Side-chain changes in a nanobody against a Cupriavidus DUF4157 protein

The target was a DUF4157 domain-containing protein from Cupriavidus, and the sequence used may represent a single domain of it.

Target sequence: MKALRNPRCLLLESRWLVPRHFDGISLGPIVLLRPGVSAGLIAHELVHVRQFWRRPFTHGPRYLLSKAYRQACEVEAYRAQLEAAGRTPSRIANLARYLATKYRLDLDEETAARLLSAVSADDSPP

Starting nanobody (VHH): QLQLVESGGGLVQPGGSLRLSCEASGSGFSIIFGAWYRQAPGKQRELVAWIADGLTPNYADSVKGRFTISRDNAKNTVYLQMNSLRPEDTAIYYCAAGAFYGGLFSFHWGKGTPVTVSS

In silico complex, binder last:
């Protein structure tokens, strides 16, 4: 197992700690990663760490119980993923499909694609 | 503000080598990963390689076996060793870093260093 320790997060790289069907997952300040994941996925998971630190006591419950909060969190994370990986039409379409189908949201693919096409100022290149 | 300054770019013949450096400066930042991107004229910026300390580095398929990314934490510097350079490697190379300031994660970009591979 490989690890990066930082005052704000712990990144753990292991073939065995990541649940099946995932390449990475965030648990508060802890990020579990499968070997070989992309910079986009790491950026995505680190945005979830950022969201945790904004509301350390309530982020988890809000994410689990509020569709609106969960959607906002995942849109933010996917925008960062696109910034790190490159914003291409095919990648936006693929991630929009994933966002619309994997998070139990009342969100269609077209709306998801529009949300992911918007750019966050905090993560934009010069 | 976290500032990233690239150096080491220039003109080189095909088959040659260059070593790019990216030095990070700024107090209160905790850098999680460093990356190199490149952008050729008329093309989209693309990821070349990234490294997070203690984790497995990753490379674009087009540079695997030729480029090596490394990091010197004592100097807050990320390196890209580019060997066996080809004309298609010609681009402006940008350093990027993902970092926390307090609990605030964000990306930071350098201004770029040009690399030209030409006879």
């Amino acid at each position: 197992m490989k690890a990066l320790r930082n005052p704000r997060c712990l990144l753990l790289e292991s073939r065995w700690l990541v649940p099946r069907h995932f390449d990475g997952i965030s648990l508060g300040p802890i990020v579990l990663l499968r070997p070989g994941v992309s910079a986009g996925l790491i950026a995505h998971e680190l945005v979830h760490v950022r969201q945790f630190w904004r509301r350390p006591f309530t982020h988890g419950p809000r994410y689990l119980l509020s569709k609106a909060y969960r959607q906002a969190c995942e849109v933010e994370a996917y925008r960062a993923q696109l910034e790190a990986a490159g914003r291409t039409p095919s990648r936006i379409a693929n991630l929009a499909r994933y966002l619309a189908t994997k998070y139990r949201l009342d969100l269609d693919e077209e709306t998801a694609a529009r949300l992911l096409s918007a750019v966050s100022a905090d993560d934009s290149p010069p | 503000q976290l500032q990233l300054v690239e150096s080491g770019g220039g003109l080189v013949q095909p088959g040659g080598s260059l070593r790019l450096s990216c030095e990070a400066s700024g107090s209160g930042f905790s850098i999680i990963f460093g990356a190199w991107y490149r952008q050729a004229p008329g093309k989209q910026r693309e990821l070349v390689a990234w490294i997070a300390d203690g984790l497995t580095p990753n490379y674009a398929d087009s540079v695997k076996g030729r480029f090596t990314i490394s990091r010197d934490n004592a100097k807050n510097t990320v390196y890209l060793q580019m060997n066996s350079l080809r004309p298609e490697d010609t681009a402006i190379y940008y350093c990027a870093a993902g970092a926390f300031y307090g609990g605030l994660f964000s990306f930071h970009w350098g201004k770029g260093t040009p690399v030209t591979v030409s006879s």

Numbering ran sequentially along each chain, without an antibody scheme. The site on the target combined helical residues from A39 to R54 and at E83 and A84, strand residues between K2 and E13, and loop residues such as R8 and G36 to S38. All structures and binding outcomes described here came from computational prediction, and none was measured. Each candidate carried one mutation in the binder and was compared with the current lead, the best design up to that point.

1. I32F, in CDR1, came out far behind the starting design in the prediction. The isoleucine had rested against target N6, L11 and L46, whereas the mutant could not be placed reliably on the target. A rigid aromatic ring was probably too bulky for that space. The starting design remained the current lead.

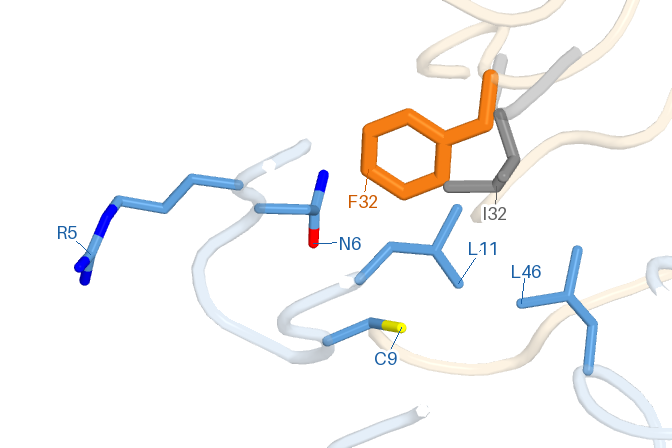
Binder mutation I32F, with the old side chain in gray, the new one in orange, and target R5, N6, C9, L11 and L46 in blue. These views use one predicted model apiece and draw its polar contacts as dashes; the text counts only contacts that most of the models share.

2. I31R, also in CDR1, was predicted to bind much worse and was dropped. The isoleucine had made no consistent contact with the target, yet with arginine there the model found no convincing binding arrangement. The contacts did not explain this result.

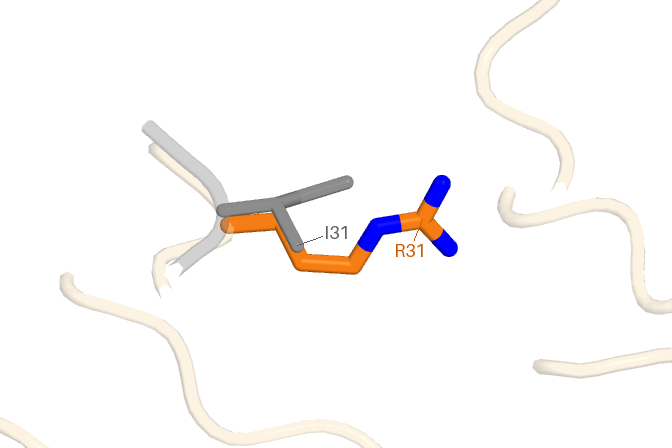
Binder mutation I31R, with no target residue near enough to be drawn.

3. W50K, in CDR2, underperformed badly in silico. The tryptophan had lain against target S38, A39 and I42, at the start of a helix, and the lysine variant had no dependable pose. A thin, charged chain was presumably a poor substitute for a broad ring on this largely nonpolar patch. Tryptophan stayed.

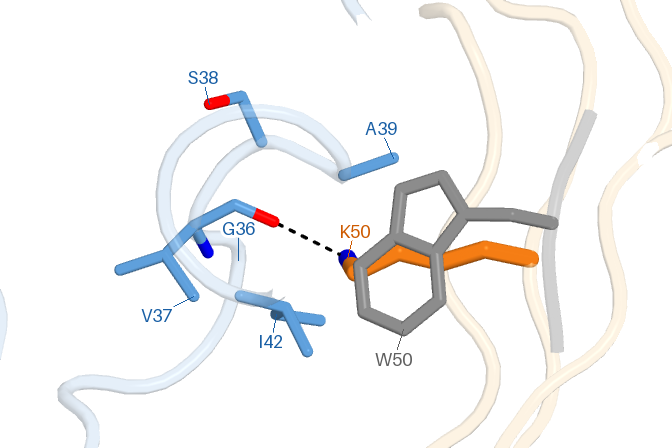
Binder mutation W50K beside target G36, V37, S38, A39 and I42.

4. G103D, in CDR3, came out ahead in the prediction. The glycine had only grazed target R8, R50 and W53, while the aspartate formed a salt bridge with R8 and leaned against W53. The gain likely came from placing a negative charge within reach of the arginine. This candidate became the current lead.

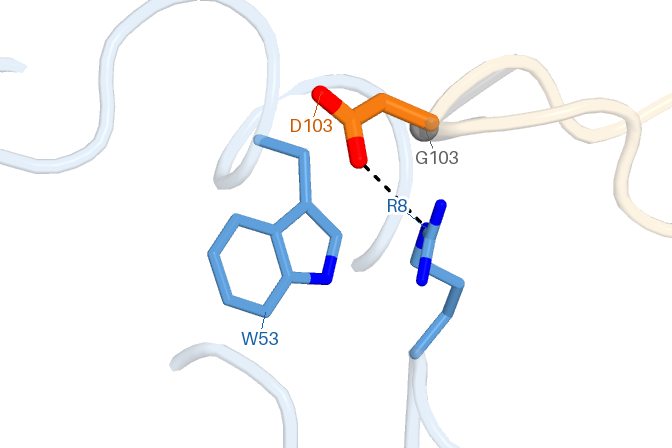
Binder mutation G103D with target R8 and W53.

5. F107Y, in CDR3, left predicted binding about the same. The phenylalanine had contacted target A84, and the tyrosine reached target A43 and D123 as well, but binder I32 lost its contact with target L11. The gains and the loss may have cancelled, and the mutation was not kept.

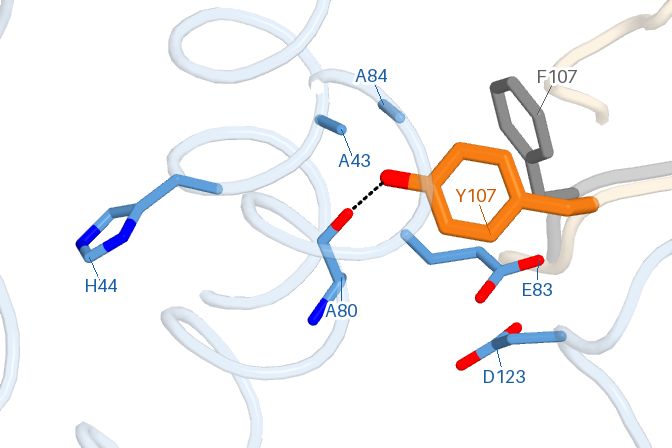
Binder mutation F107Y among target A43, H44, A80, E83, A84 and D123.

6. T56V, in CDR2, was expected to hurt binding severely. The threonine had hydrogen-bonded to target K2 and E13, with a backbone hydrogen bond to E13 as well, and the mutant's placement was uncertain. Valine has nearly the shape of threonine but no hydroxyl, which suggested that the polar group was what mattered. Threonine was retained.

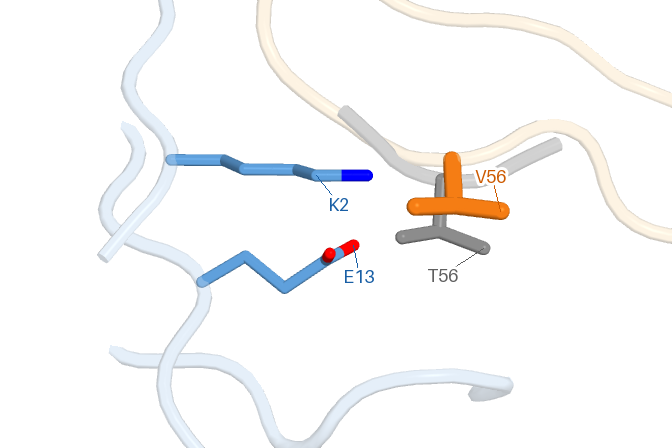
Binder mutation T56V, overlaid on the earlier design's pose, with target K2 and E13.

7. With I32W, in CDR1, the prediction fell far behind the current lead, which stood unchanged. In that lead the isoleucine sat among target L4, N6, L11 and L46, while tryptophan yielded no trustworthy complex. As with phenylalanine, the likely cause was a ring too large for the space between the target's strand and helix.

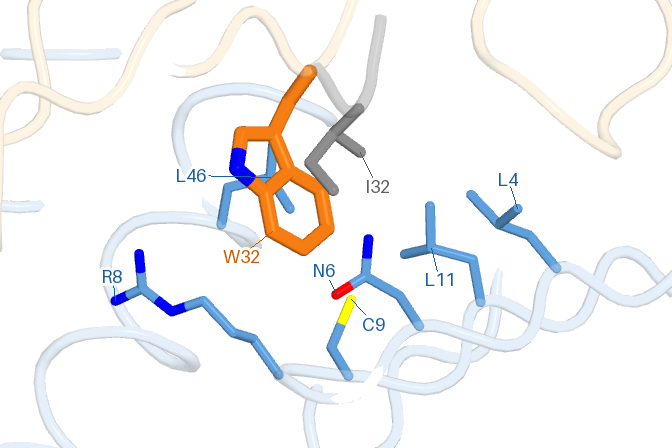
Binder mutation I32W with target L4, N6, R8, C9, L11 and L46.

8. F105V, in CDR3, was predicted to bind far worse and was set aside. The phenylalanine had covered target A43, L46 and R50 along one helix face, and its backbone had hydrogen-bonded to R50. No well-defined pose emerged with valine, which was probably too short to span those helical turns.

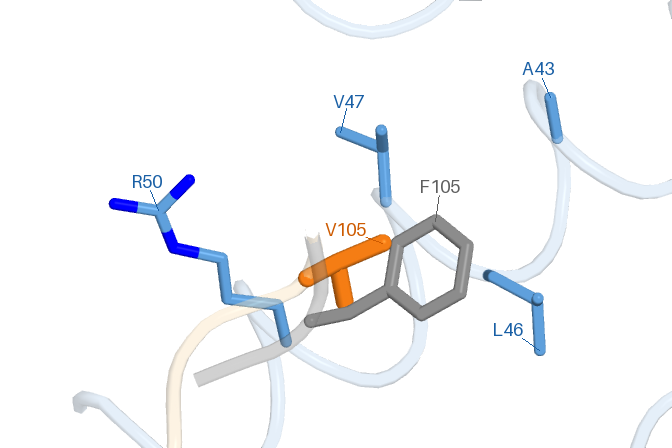
Binder mutation F105V beside target A43, L46, V47 and R50.

9. I32Y, in CDR1, underperformed by a wide margin in silico and was discarded. The isoleucine's fit against target L4, N6, L11 and L46 gave way to a complex that could not be modelled with confidence. Phenylalanine, tryptophan and tyrosine had all fared alike, pointing to a limit on size or shape regardless of ring polarity.

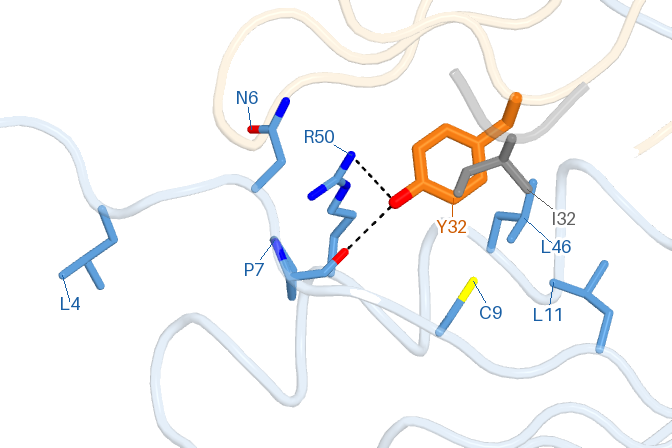
Binder mutation I32Y with target L4, N6, P7, C9, L11, L46 and R50.

10. L55I, in CDR2, came out far behind in the prediction. The leucine had nestled against target K2, A3, L4, L11 and E13, but its isomer left the binder without a reliable position. Isoleucine branches closer to the backbone, which may have spoiled the fit or altered the loop despite the equal size. Leucine stayed.

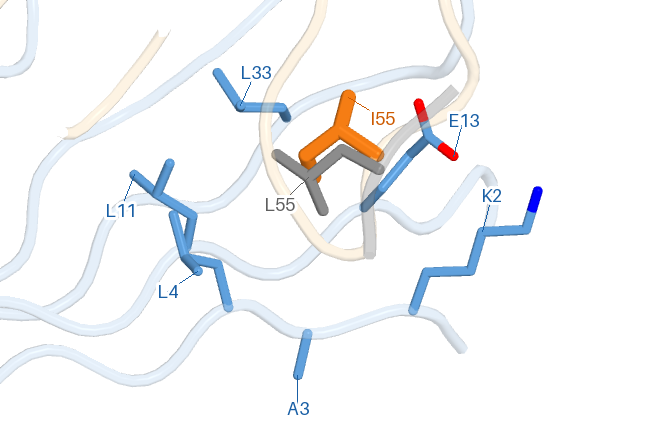
Binder mutation L55I among target K2, A3, L4, L11, E13 and L33.

11. L104D, in CDR3, was predicted to bind far better. The leucine had only brushed target R50, whereas the aspartate made a salt bridge with it. Binder D103 also gained packing against target R8, although binder I32 lost touch with target L11. Pairing a second target arginine with a carboxylate plausibly drove the improvement. This candidate, carrying G103D and L104D, became the current lead.

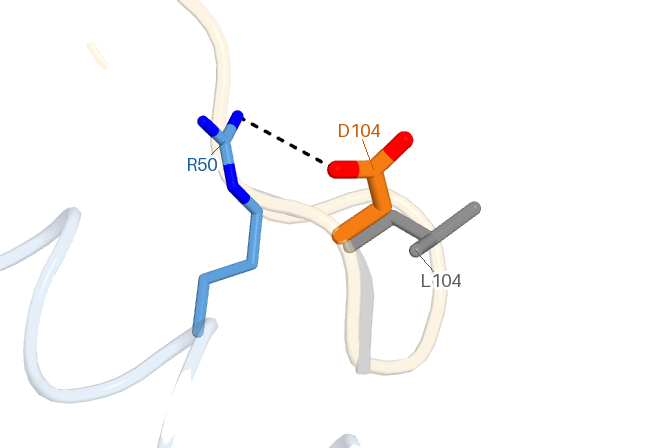
Binder mutation L104D with target R50.

12. S106Y, in CDR3, made no appreciable difference in silico and was not adopted. The serine had scarcely reached target R50, while the tyrosine lay along the target's tail, D123 to P126. Binder Y101 and H108 also gained tail contacts, and binder I32 met target C9. However, binder R45 and W109 lost target P125, and binder D104 lost its salt bridge to target R50. The new packing may have merely offset those losses.

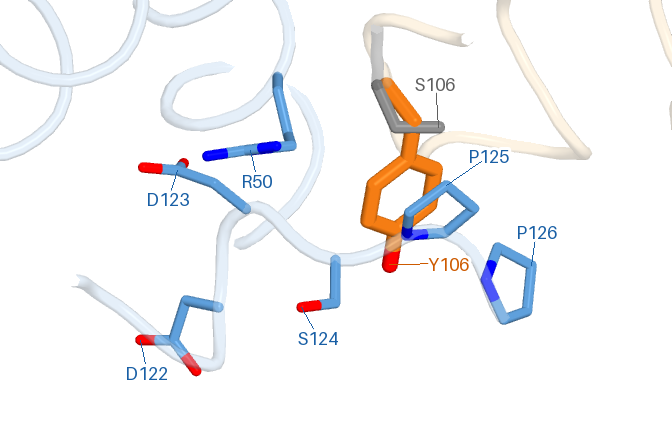
Binder mutation S106Y with target R50 and D122 to P126.

13. F105Y, in CDR3, outperformed the current lead in silico. The tyrosine preserved the packing against target A43, L46 and R50 and the backbone hydrogen bond to R50, and it also reached target V47. Binder R45 and W109 lost contact with target P125. Considered alongside F105V, this suggested that a long aromatic side chain helped by covering more of the helix. F105Y joined both aspartates in the new current lead.

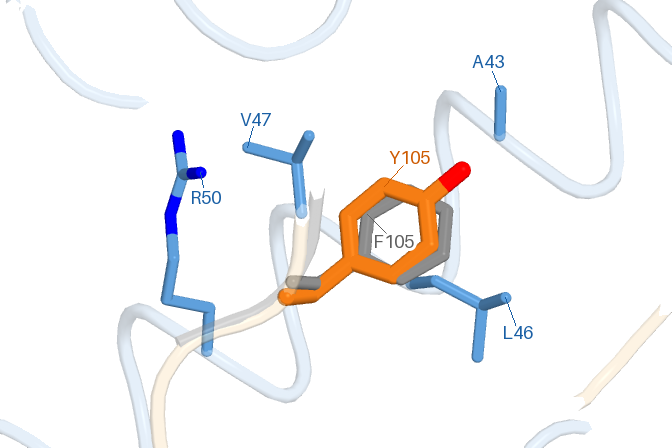
Binder mutation F105Y beside target A43, L46, V47 and R50.

14. G102Q, in CDR3, came out about level in the prediction and was not carried forward. Glycine and glutamine each hydrogen-bonded to target R8 through the backbone. That bond needed no side chain, and the glutamine added no contact, which probably accounted for the tie.

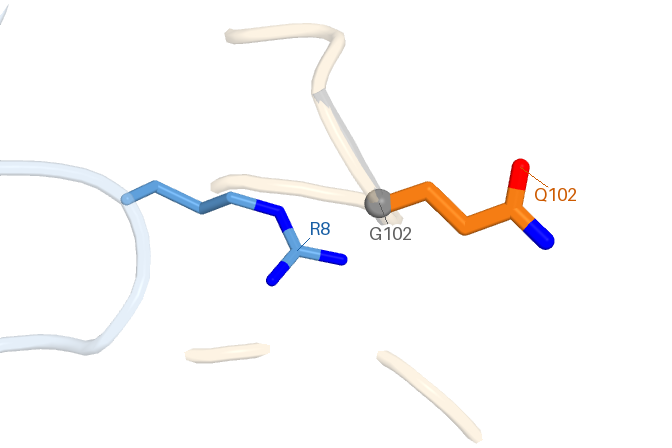
Binder mutation G102Q with target R8.

15. G54K, in CDR2, was expected to hurt binding. Both residues made only glancing contact with target K2 and A3, but in the mutant, target L4 touched binder D53 instead of binder L55. Replacing the flexible glycine may have shifted the loop, and a positive charge near target K2 could have added repulsion. Glycine was retained.

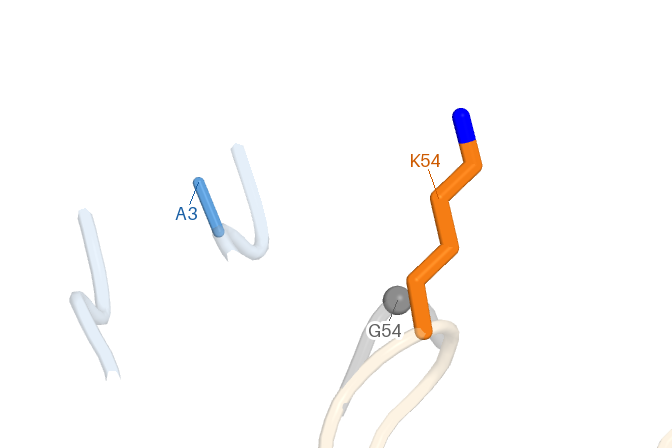
Binder mutation G54K with target A3.

16. A52Y, in CDR2, was predicted to bind much worse and was rejected. The alanine had lightly touched target L4, while the tyrosine pressed against target I42. Meanwhile binder W50 lost its own contact with target I42, and binder I32 lost target L4. The large ring appeared to gain its contact by displacing well-seated neighbours.

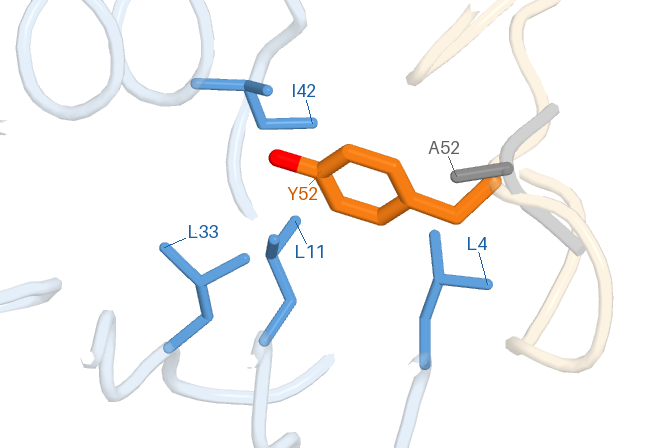
Binder mutation A52Y among target L4, L11, L33 and I42.

17. F100L, in CDR3, underperformed heavily in silico, so phenylalanine stayed. Its ring had rested on target R8 and V49, whereas leucine only skimmed target N6 and C9. Binder G102 lost its hydrogen bond to target R8, and binder L47 and L55 lost target A39 and L4, respectively. New contacts from binder F33 to target A39 and A43 did not compensate. The ring may have braced both the arginine and the binder's overall seating.

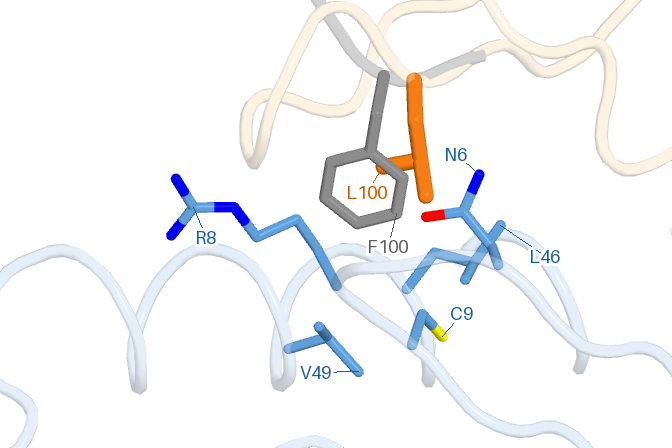
Binder mutation F100L with target N6, R8, C9, L46 and V49.

The best design in the series was candidate 13, carrying G103D, L104D and F105Y. It came out far ahead of the starting design in the prediction, and its interface was modelled with confidence.

Final sequence: QLQLVESGGGLVQPGGSLRLSCEASGSGFSIIFGAWYRQAPGKQRELVAWIADGLTPNYADSVKGRFTISRDNAKNTVYLQMNSLRPEDTAIYYCAAGAFYGDDYSFHWGKGTPVTVSS

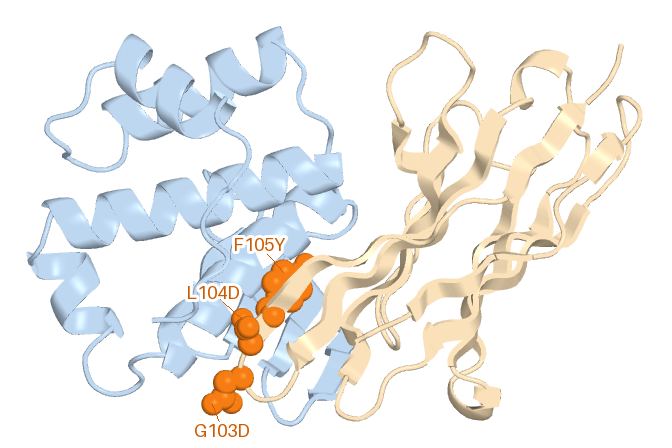
The whole final complex, with the target in pale blue, the binder in pale orange, and the side chains changed by G103D, L104D and F105Y as orange spheres.

Against this target, the predictions favored a closely fitted nonpolar core with acidic partners for the site's arginines. In CDR3, that meant aspartates at 103 and 104 facing target R8 and R50, phenylalanine at 100 against target R8 and V49, and an aromatic residue at 105, preferably tyrosine, along the target helix from A43 to R50. In CDR1 and CDR2, they favored compact isoleucine at 32, broad tryptophan at 50, leucine at 55, and threonine at 56 to hydrogen-bond with target K2 and E13. Binder S30, F33, Y37, L47, N58 and W109 also contacted the target, but their preferences went untested.

The predictions disfavored aromatic rings at binder positions 32 and 52, smaller aliphatic residues at 100 and 105, and the positively charged residues tried at 31, 50 and 54. Even conservative changes, such as moving the branch at 55 or removing the hydroxyl at 56, were expected to weaken binding greatly. The larger side chains tried at 102, 106 and 107 were tolerated but offered no predicted advantage.